Biochemist: The target is a RidA family protein from Pseudomonadota, with the sequence MHIERFEVVKRRAEMALHGNTVYIGGQVADDPSGDIQDQTRQILENIDRLLQSVGSDRGQVLSVRILLAHREDYAGLNQVWDQWFPEGRAPTRACSLAELIDPRWRVEMIVVAARPQ

The starting nanobody, numbered sequentially along its chain, is QVQLQESGGGLVQAGGSLRLSCAASGTVFSRSIMGWYRQAPGKQREWVAGISSSGTALYADFVKGRFTISRDNAKNTVFLQMNSLKPEDTAVYYCNRYDFGPYRTQSPWGKGTQVTVSS

The predicted pose of the binder on its target:
Amino acid sequence: MHIERFEVVKRRAEMALHGNTVYIGGQVADDPSGDIQDQTRQILENIDRLLQSVGSDRGQVLSVRILLAHREDYAGLNQVWDQWFPEGRAPTRACSLAELIDPRWRVEMIVVAARPQ
Amino acid sequence: QVQLQESGGGLVQAGGSLRLSCAASGTVFSRSIMGWYRQAPGKQREWVAGISSSGTALYADFVKGRFTISRDNAKNTVFLQMNSLKPEDTAVYYCNRYDFGPYRTQSPWGKGTQVTVSS
Repeated sequence: MHIERFEVVKRRAEMALHGNTVYIGGQVADDPSGDIQDQTRQILENIDRLLQSVGSDRGQVLSVRILLAHREDYAGLNQVWDQWFPEGRAPTRACSLAELIDPRWRVEMIVVAARPQ
Repeated sequence: QVQLQESGGGLVQAGGSLRLSCAASGTVFSRSIMGWYRQAPGKQREWVAGISSSGTALYADFVKGRFTISRDNAKNTVFLQMNSLKPEDTAVYYCNRYDFGPYRTQSPWGKGTQVTVSS
């Protein structure tokens, strides 16, 4: 089964496909100046665009690990999250506190998704 | 800013062929997934095919075996060869790109190129 890697640099690939499975590298907001809701929307929108580029969509997300910088942001994260996925299509999810590499990042998401073939 | 221009559409009878072209007004395809999408009147835009920077082609199920995507990085051009066309392929066809750069804002959609397949 072929592995296709996208935007490979010395340290990482930005995305990899193996069969019908999509692995997306850690996603953070491009502009981290806003609050948790803003950063969460930026991340989810980028994930959506990336999935669409390979024929997937948000309803095919399998698993998301969420790294959250501040416990008090959990409610704001969920405010955006709870309205994002189609009814009955929420992915498996783990949300943990973590010290993120850039202190401006409030949240980072690690995503595995399916694509039709 | 990269701008994309689609061409090659037209009117054909069912069973016919068309070749679409997408020209980019930028120089860098090497970090992009290029894709073809289509939108019929009153319907949502849907993904048709994509091609990775290394040339791996990906296709939606409804076009398998009939369409071929290709890219010419030296000319900043992506093609969609469409064979065995059916009336349900009638749509405006668009190309677009996903850029892995640090500002991943959506590229503007072009005007598209109309494909009309008569029975």

Structural biologist: All structures and binding outcomes here are computed by a prediction model, not measured.

Biochemist: The first mutant combines Tyr59 to Gln, Tyr98 to Phe and Gln106 to Glu. What do the old residues touch?

Structural biologist: Tyr59 has no stable contact. In CDR3, Tyr98 hydrogen-bonds to the target's Asn46 and rests against its Arg49, Leu50 and Ser53, while Gln106 meets that same arginine. Predicted binding is far weaker, with no reliable binding mode. Phe lacks the hydroxyl for Asn46, but any of the edits could be responsible.

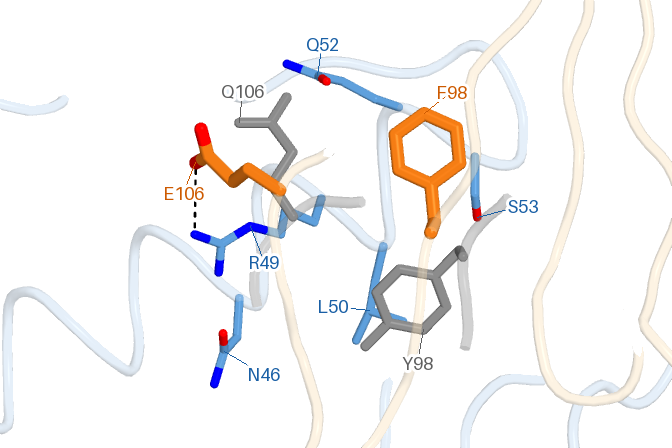
Tyr98 to Phe and Gln106 to Glu near target Asn46, Arg49 and Leu50, with old side chains gray, new ones orange and target residues blue. Throughout, dashed lines are the polar contacts of just the one model drawn; the text counts only contacts that most of the models share.

Biochemist: What about Tyr59 to Ser alone, at that noncontacting CDR2 position?

Structural biologist: It scores far below the parent sequence and cannot be placed confidently. Contacts don't explain this; the ring may support the nanobody's own structure.

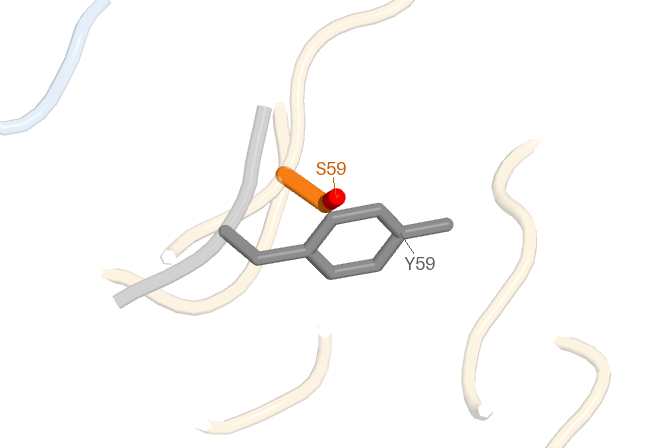
Tyr59 to Ser, with no target residue close enough to draw.

Biochemist: And next door, Leu58 to Val?

Structural biologist: Leu58 lies against the target's Leu17 and Val54. The mutant is predicted to bind much worse, and its placement is uncertain. Valine probably reaches this hydrophobic patch less well.

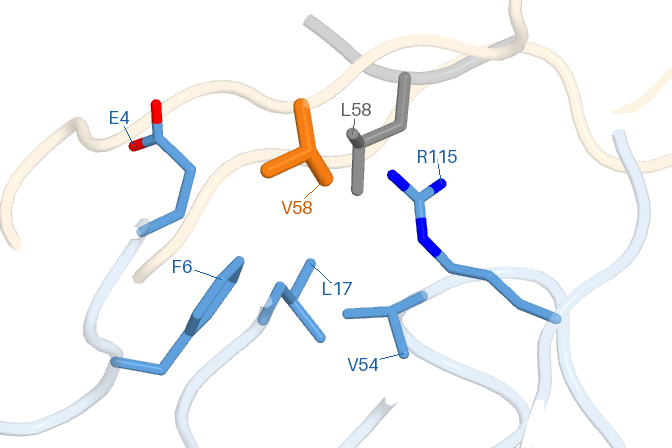
Leu58 to Val near target Phe6, Leu17 and Val54.

Biochemist: How does Phe100 to Leu fare?

Structural biologist: This CDR3 ring contacts the target's Phe6, Glu7, Glu14 and Leu50. Predicted affinity is far lower, without a dependable pose. Leucine presumably cannot cover the same broad surface.

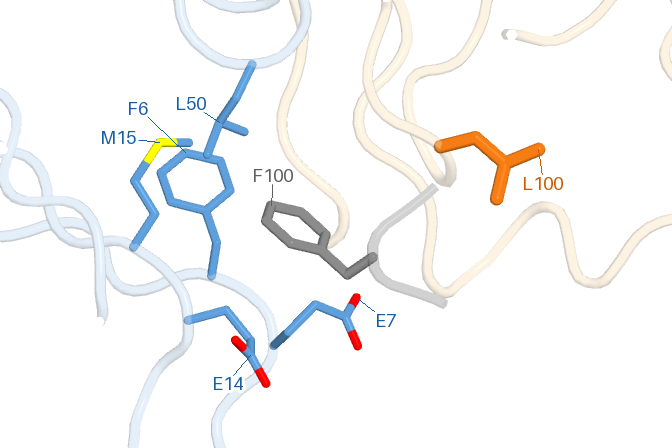
Phe100 to Leu, overlaid on the parent pose, near target Phe6, Glu7, Glu14 and Leu50.

Biochemist: Take Leu58 to Tyr, Tyr98 to Lys and Pro102 to Tyr together.

Structural biologist: Leu58 and Tyr98 make the contacts I described, and Pro102 only grazes the target's Asp30. The combination is predicted to impair binding severely, leaving no trustworthy arrangement. Lysine near the target's Arg49 could be repelled, though its effect isn't isolated.

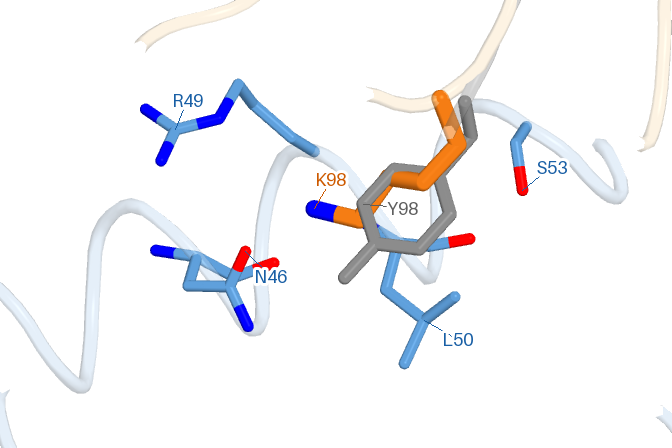
Tyr98 to Lys, overlaid on the parent pose, near target Asn46, Arg49, Leu50 and Ser53.

Biochemist: What happens with Arg31 to Tyr, in CDR1?

Structural biologist: Arg31 forms a salt bridge with the target's Glu7. The mutant scores far below the parent sequence and has no convincing pose, plausibly because a neutral ring cannot replace the charge pair.

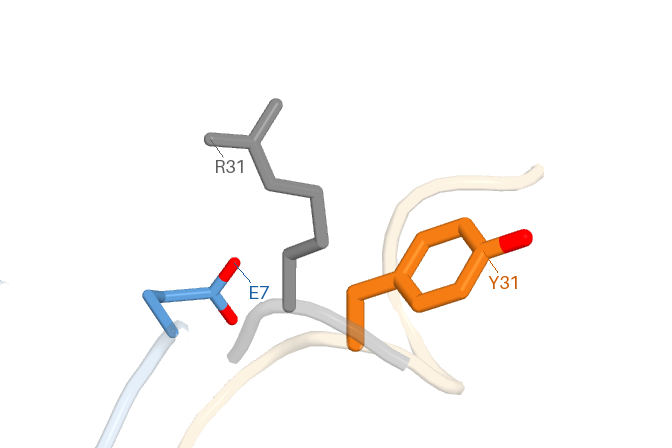
Arg31 to Tyr, overlaid on the parent pose, near target Glu7.

Biochemist: Next come Ile33 to Ala, Arg104 to Trp and Gln106 to Asp.

Structural biologist: On the target, Ile33 touches Phe6 and Ser53, and Gln106 touches Arg49. The binder's Arg104 pairs with target Asp30, hydrogen-bonds to Gln27, contacts Asn46 and makes a backbone hydrogen bond with Arg49. Predicted binding is much weaker, with the pose unresolved. Losing hydrophobic bulk and a polar network could both contribute.

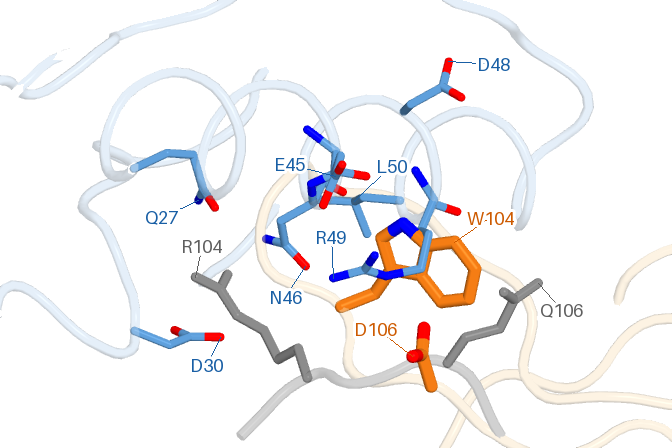
Arg104 to Trp and Gln106 to Asp, overlaid on the parent pose, near target Gln27, Asp30, Asn46 and Arg49.

Biochemist: And Ile33 to Leu, at that CDR1 contact with target Phe6 and Ser53?

Structural biologist: It is predicted to bind worse. Leucine keeps both partners, but the binder's Tyr98 loses contact with target Ser53. The different branching may disturb the neighboring fit.

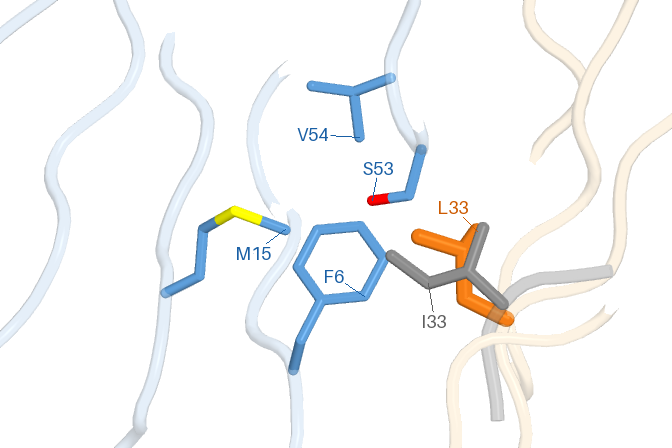
Ile33 to Leu near target Phe6 and Ser53.

Biochemist: What of Tyr98 to Ile, Pro102 to Gly and Tyr103 to Glu?

Structural biologist: Tyr98 sits on the target helix bearing Asn46, while the other two just brush target Asp30. This scores far below the parent sequence, and no pose is credible. The lost ring at 98, a looser loop and an acid near Asp30 are all possible causes.

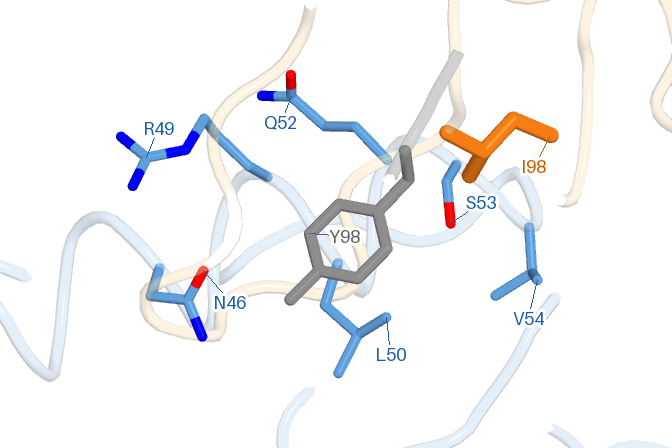
Tyr98 to Ile, overlaid on the parent pose, near target Asn46, Arg49, Leu50 and Ser53.

Biochemist: How about Thr56 to Ser, in CDR2?

Structural biologist: Thr56 touches and hydrogen-bonds to the target's Glu4. Predicted affinity is much lower, and the docking is uncertain. Serine retains a hydroxyl, so the missing methyl may matter for packing or loop shape.

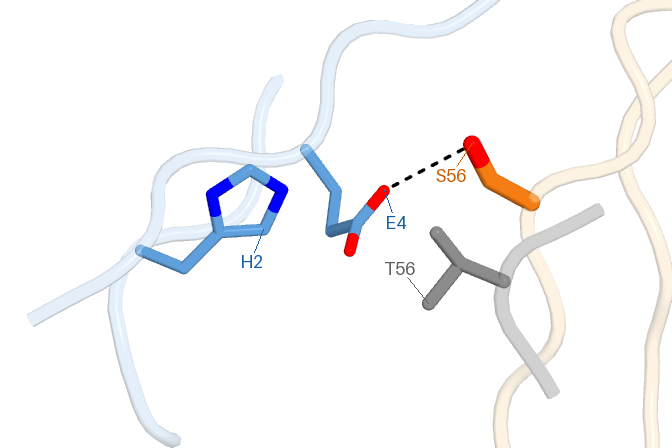
Thr56 to Ser near target His2 and Glu4.

Biochemist: And Tyr103 to Pro alone?

Structural biologist: The tyrosine hardly reaches the target's Asp30. This mutant is predicted to bind far better and becomes the parent sequence. Proline settles against Asp30, and its restricted backbone may hold CDR3 in a suitable shape.

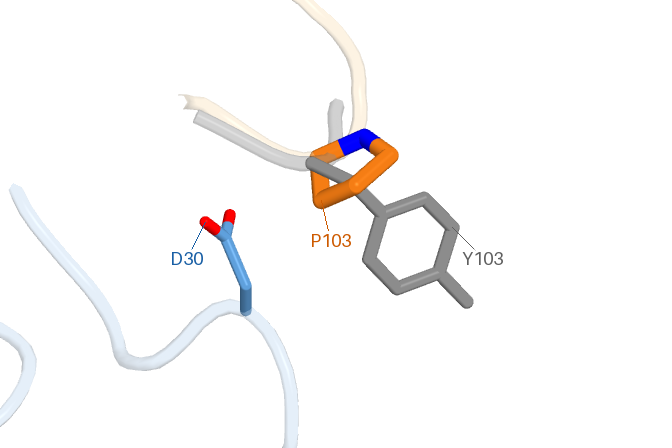
Tyr103 to Pro near target Asp30.

Biochemist: On that background, what does Arg31 to Ile do?

Structural biologist: Here Arg31 forms its salt bridge with the target's Glu14. The edit is predicted to impair binding greatly, with no secure placement. A hydrocarbon side chain probably suits this acidic patch poorly.

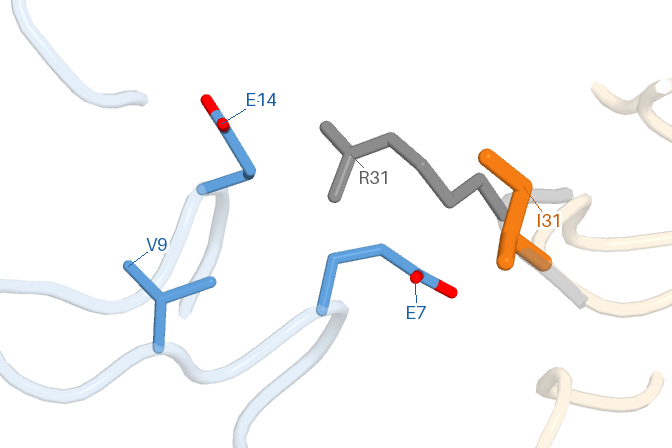
Arg31 to Ile, overlaid on the parent pose, near target Glu7, Val9 and Glu14.

Biochemist: What about Leu58 to His?

Structural biologist: Leu58 now contacts the target's Phe6, Leu17 and Val54. The mutant scores far below the parent sequence. Histidine touches the same residues, but the binder's Tyr98 loses target Ser53. A polar ring seems a poor match for this greasy surface.

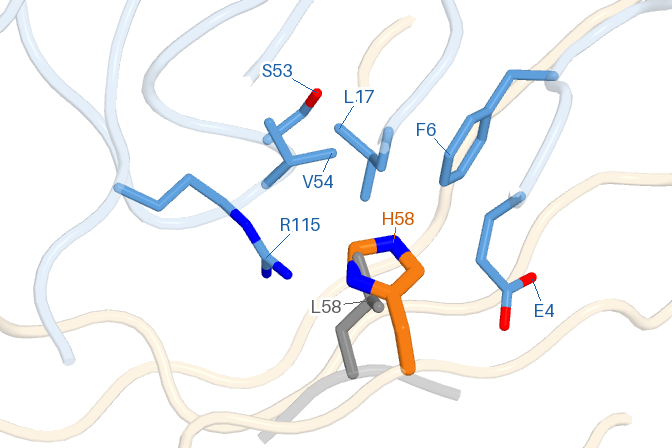
Leu58 to His near target Phe6, Leu17 and Val54.

Biochemist: And Arg31 to Tyr with Pro103 present, replacing the partner of target Glu14?

Structural biologist: Predicted binding is far weaker, and the complex has no well-defined arrangement. The lost charge is again a likely cause.

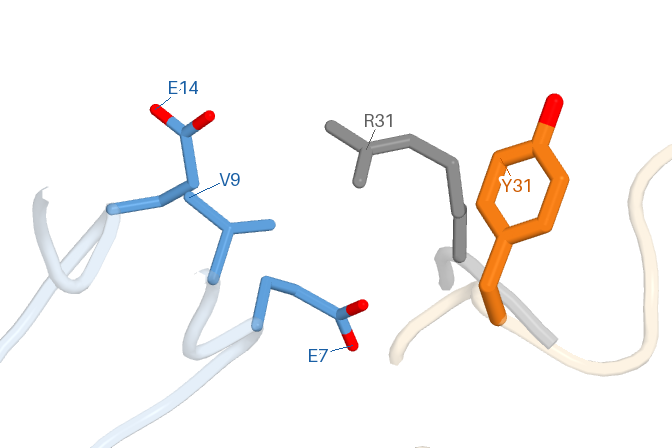
Arg31 to Tyr, overlaid on the parent pose, near target Glu7, Val9 and Glu14.

Biochemist: Consider Met34 to Glu, Asp99 to Ser and Thr105 to Ser.

Structural biologist: None of these, in CDR1 and CDR3, consistently touches the target. Together they are predicted to improve binding, and all three enter the parent sequence. The new residues make no lasting contacts either, so the effect may be conformational, and no single edit can be credited.

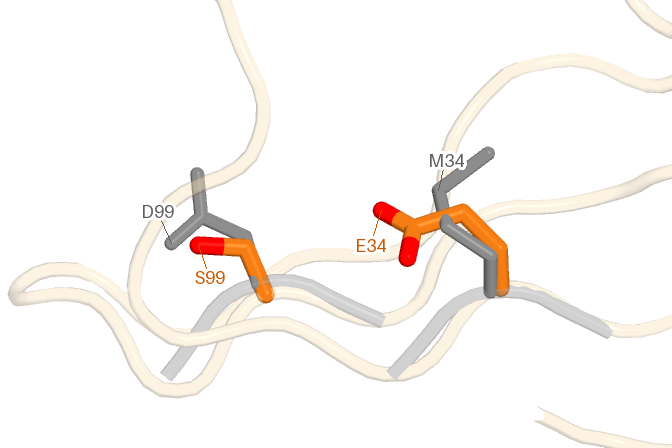
Met34 to Glu and Asp99 to Ser, with no target residue close enough to draw.

Biochemist: How does Arg31 to Tyr fare in this parent sequence?

Structural biologist: Arg31 lies against target Glu7 and pairs with Glu14. Predicted affinity is lower. This time tyrosine has a defined position, touching the target's Glu7, Val9 and Glu14 and hydrogen-bonding to Glu14, while the binder's Ser53 gains a backbone hydrogen bond with Glu7. These apparently don't repay the lost salt bridge.

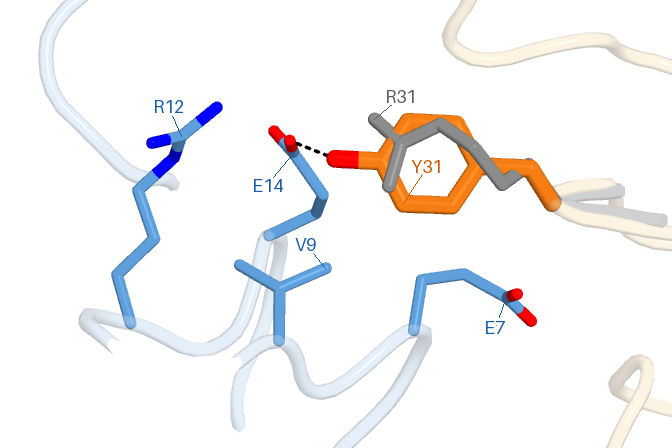
Arg31 to Tyr near target Glu7, Val9, Arg12 and Glu14.

Biochemist: What about the binder's Ser53 to Glu, with Leu58 to Val and Arg104 to Tyr?

Structural biologist: That serine hydrogen-bonds to target Glu7, and Leu58 touches target Leu17 and Val54. Arg104 engages the target's Gln27, Val28 backbone, Asp30 and Asn46. The mutant is predicted to bind much worse. Glu53 sits near the like-charged Glu7, and Val58 meets target Glu4, Phe6 and Leu17 but loses Val54. Tyr104 stays against Asp30 and Asn46 without the salt bridge or the bonds to Gln27 and Val28. The binder's Arg31 also nears target Arg12, and Pro103 leaves Asp30. Repulsion and lost contacts probably both contribute.

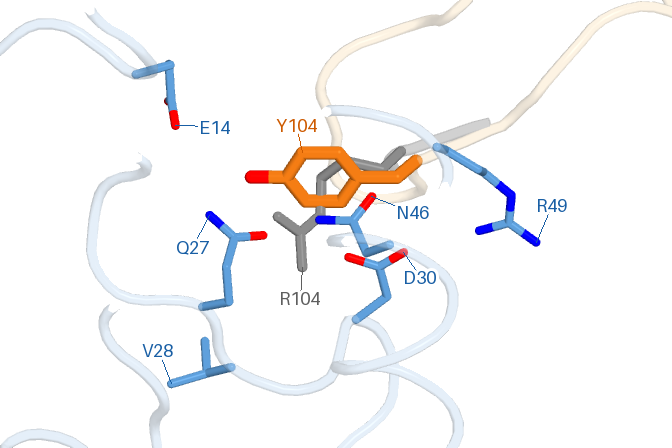
Arg104 to Tyr near target Gln27, Val28, Asp30 and Asn46.

Biochemist: And Arg31 to Lys, Thr56 to Ser and Tyr98 to Phe?

Structural biologist: On the target, these residues respectively engage Glu7 and Glu14, Glu4, and the helix from Asn46 to Ser53. The mutant scores far below the parent sequence. Lys31 still touches Glu7 but loses the Glu14 salt bridge, Ser56 hydrogen-bonds to Glu4, and Phe98 keeps only Arg49 and Leu50. Arginine's reach and tyrosine's hydroxyl may both matter, although Thr56 to Ser alone already scored far lower.

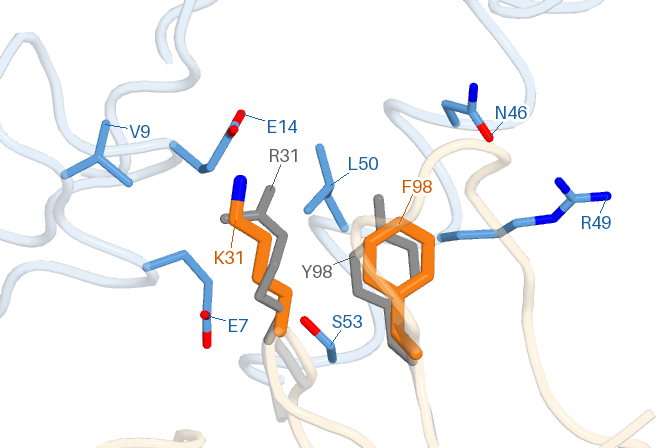
Tyr98 to Phe and Arg31 to Lys near target Glu7, Glu14, Asn46, Arg49 and Leu50.

Biochemist: What does Gly101 to Ser do?

Structural biologist: This CDR3 glycine has no persistent target contact. Predicted binding is stronger, and the edit is kept. Serine makes no steady contact either, but Arg31 gains a salt bridge with target Glu7 and Arg104 a backbone hydrogen bond with target Arg49, while Pro103 loses Asp30. A less flexible loop could explain the shift.

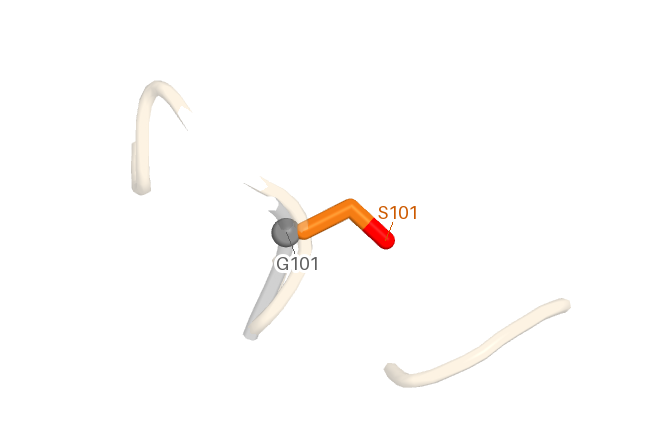
Gly101 to Ser, with no target residue close enough to draw.

Biochemist: Which design is best overall?

Structural biologist: That one, carrying Met34 to Glu, Asp99 to Ser, Gly101 to Ser, Tyr103 to Pro and Thr105 to Ser. It has a confidently modelled interface and is predicted to bind far better than the starting nanobody. Its sequence is QVQLQESGGGLVQAGGSLRLSCAASGTVFSRSIEGWYRQAPGKQREWVAGISSSGTALYADFVKGRFTISRDNAKNTVFLQMNSLKPEDTAVYYCNRYSFSPPRSQSPWGKGTQVTVSS

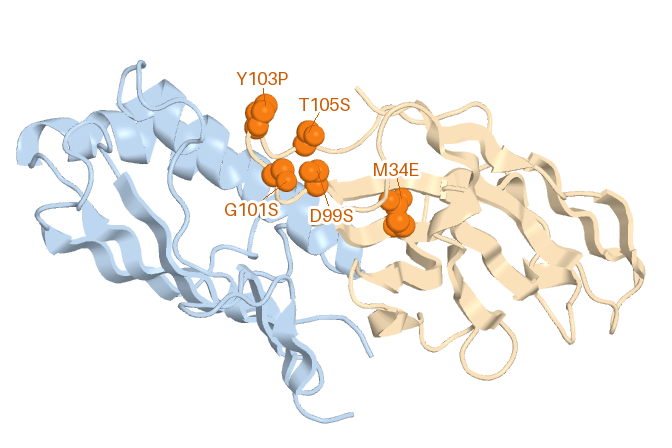
The whole final complex, with the target pale blue, the binder pale orange and side chains that differ from the start as orange spheres.

Biochemist: So what does this target want from a binder?

Structural biologist: The predictions favor arginines at binder positions 31 and 104, the first facing target Glu7 and Glu14, the second Asp30 and Gln27. They favor closely fitting hydrophobic side chains, Ile33, Leu58 and Phe100, over the target's Phe6, Leu17, Leu50 and Val54. Tyr98 supplies a ring and hydroxyl to the target helix, Thr56 meets target Glu4, and framework Trp47, never varied, covers target Ser53 to Gly55.

The predicted gains come from positions with little direct contact, notably Pro103 and Ser101, perhaps through loop shape, though Tyr59 shows that such positions can also be sensitive. The predictions argue against removing either arginine, reshaping the hydrophobic contacts even conservatively and, more tentatively, placing an acid beside the target's Glu7.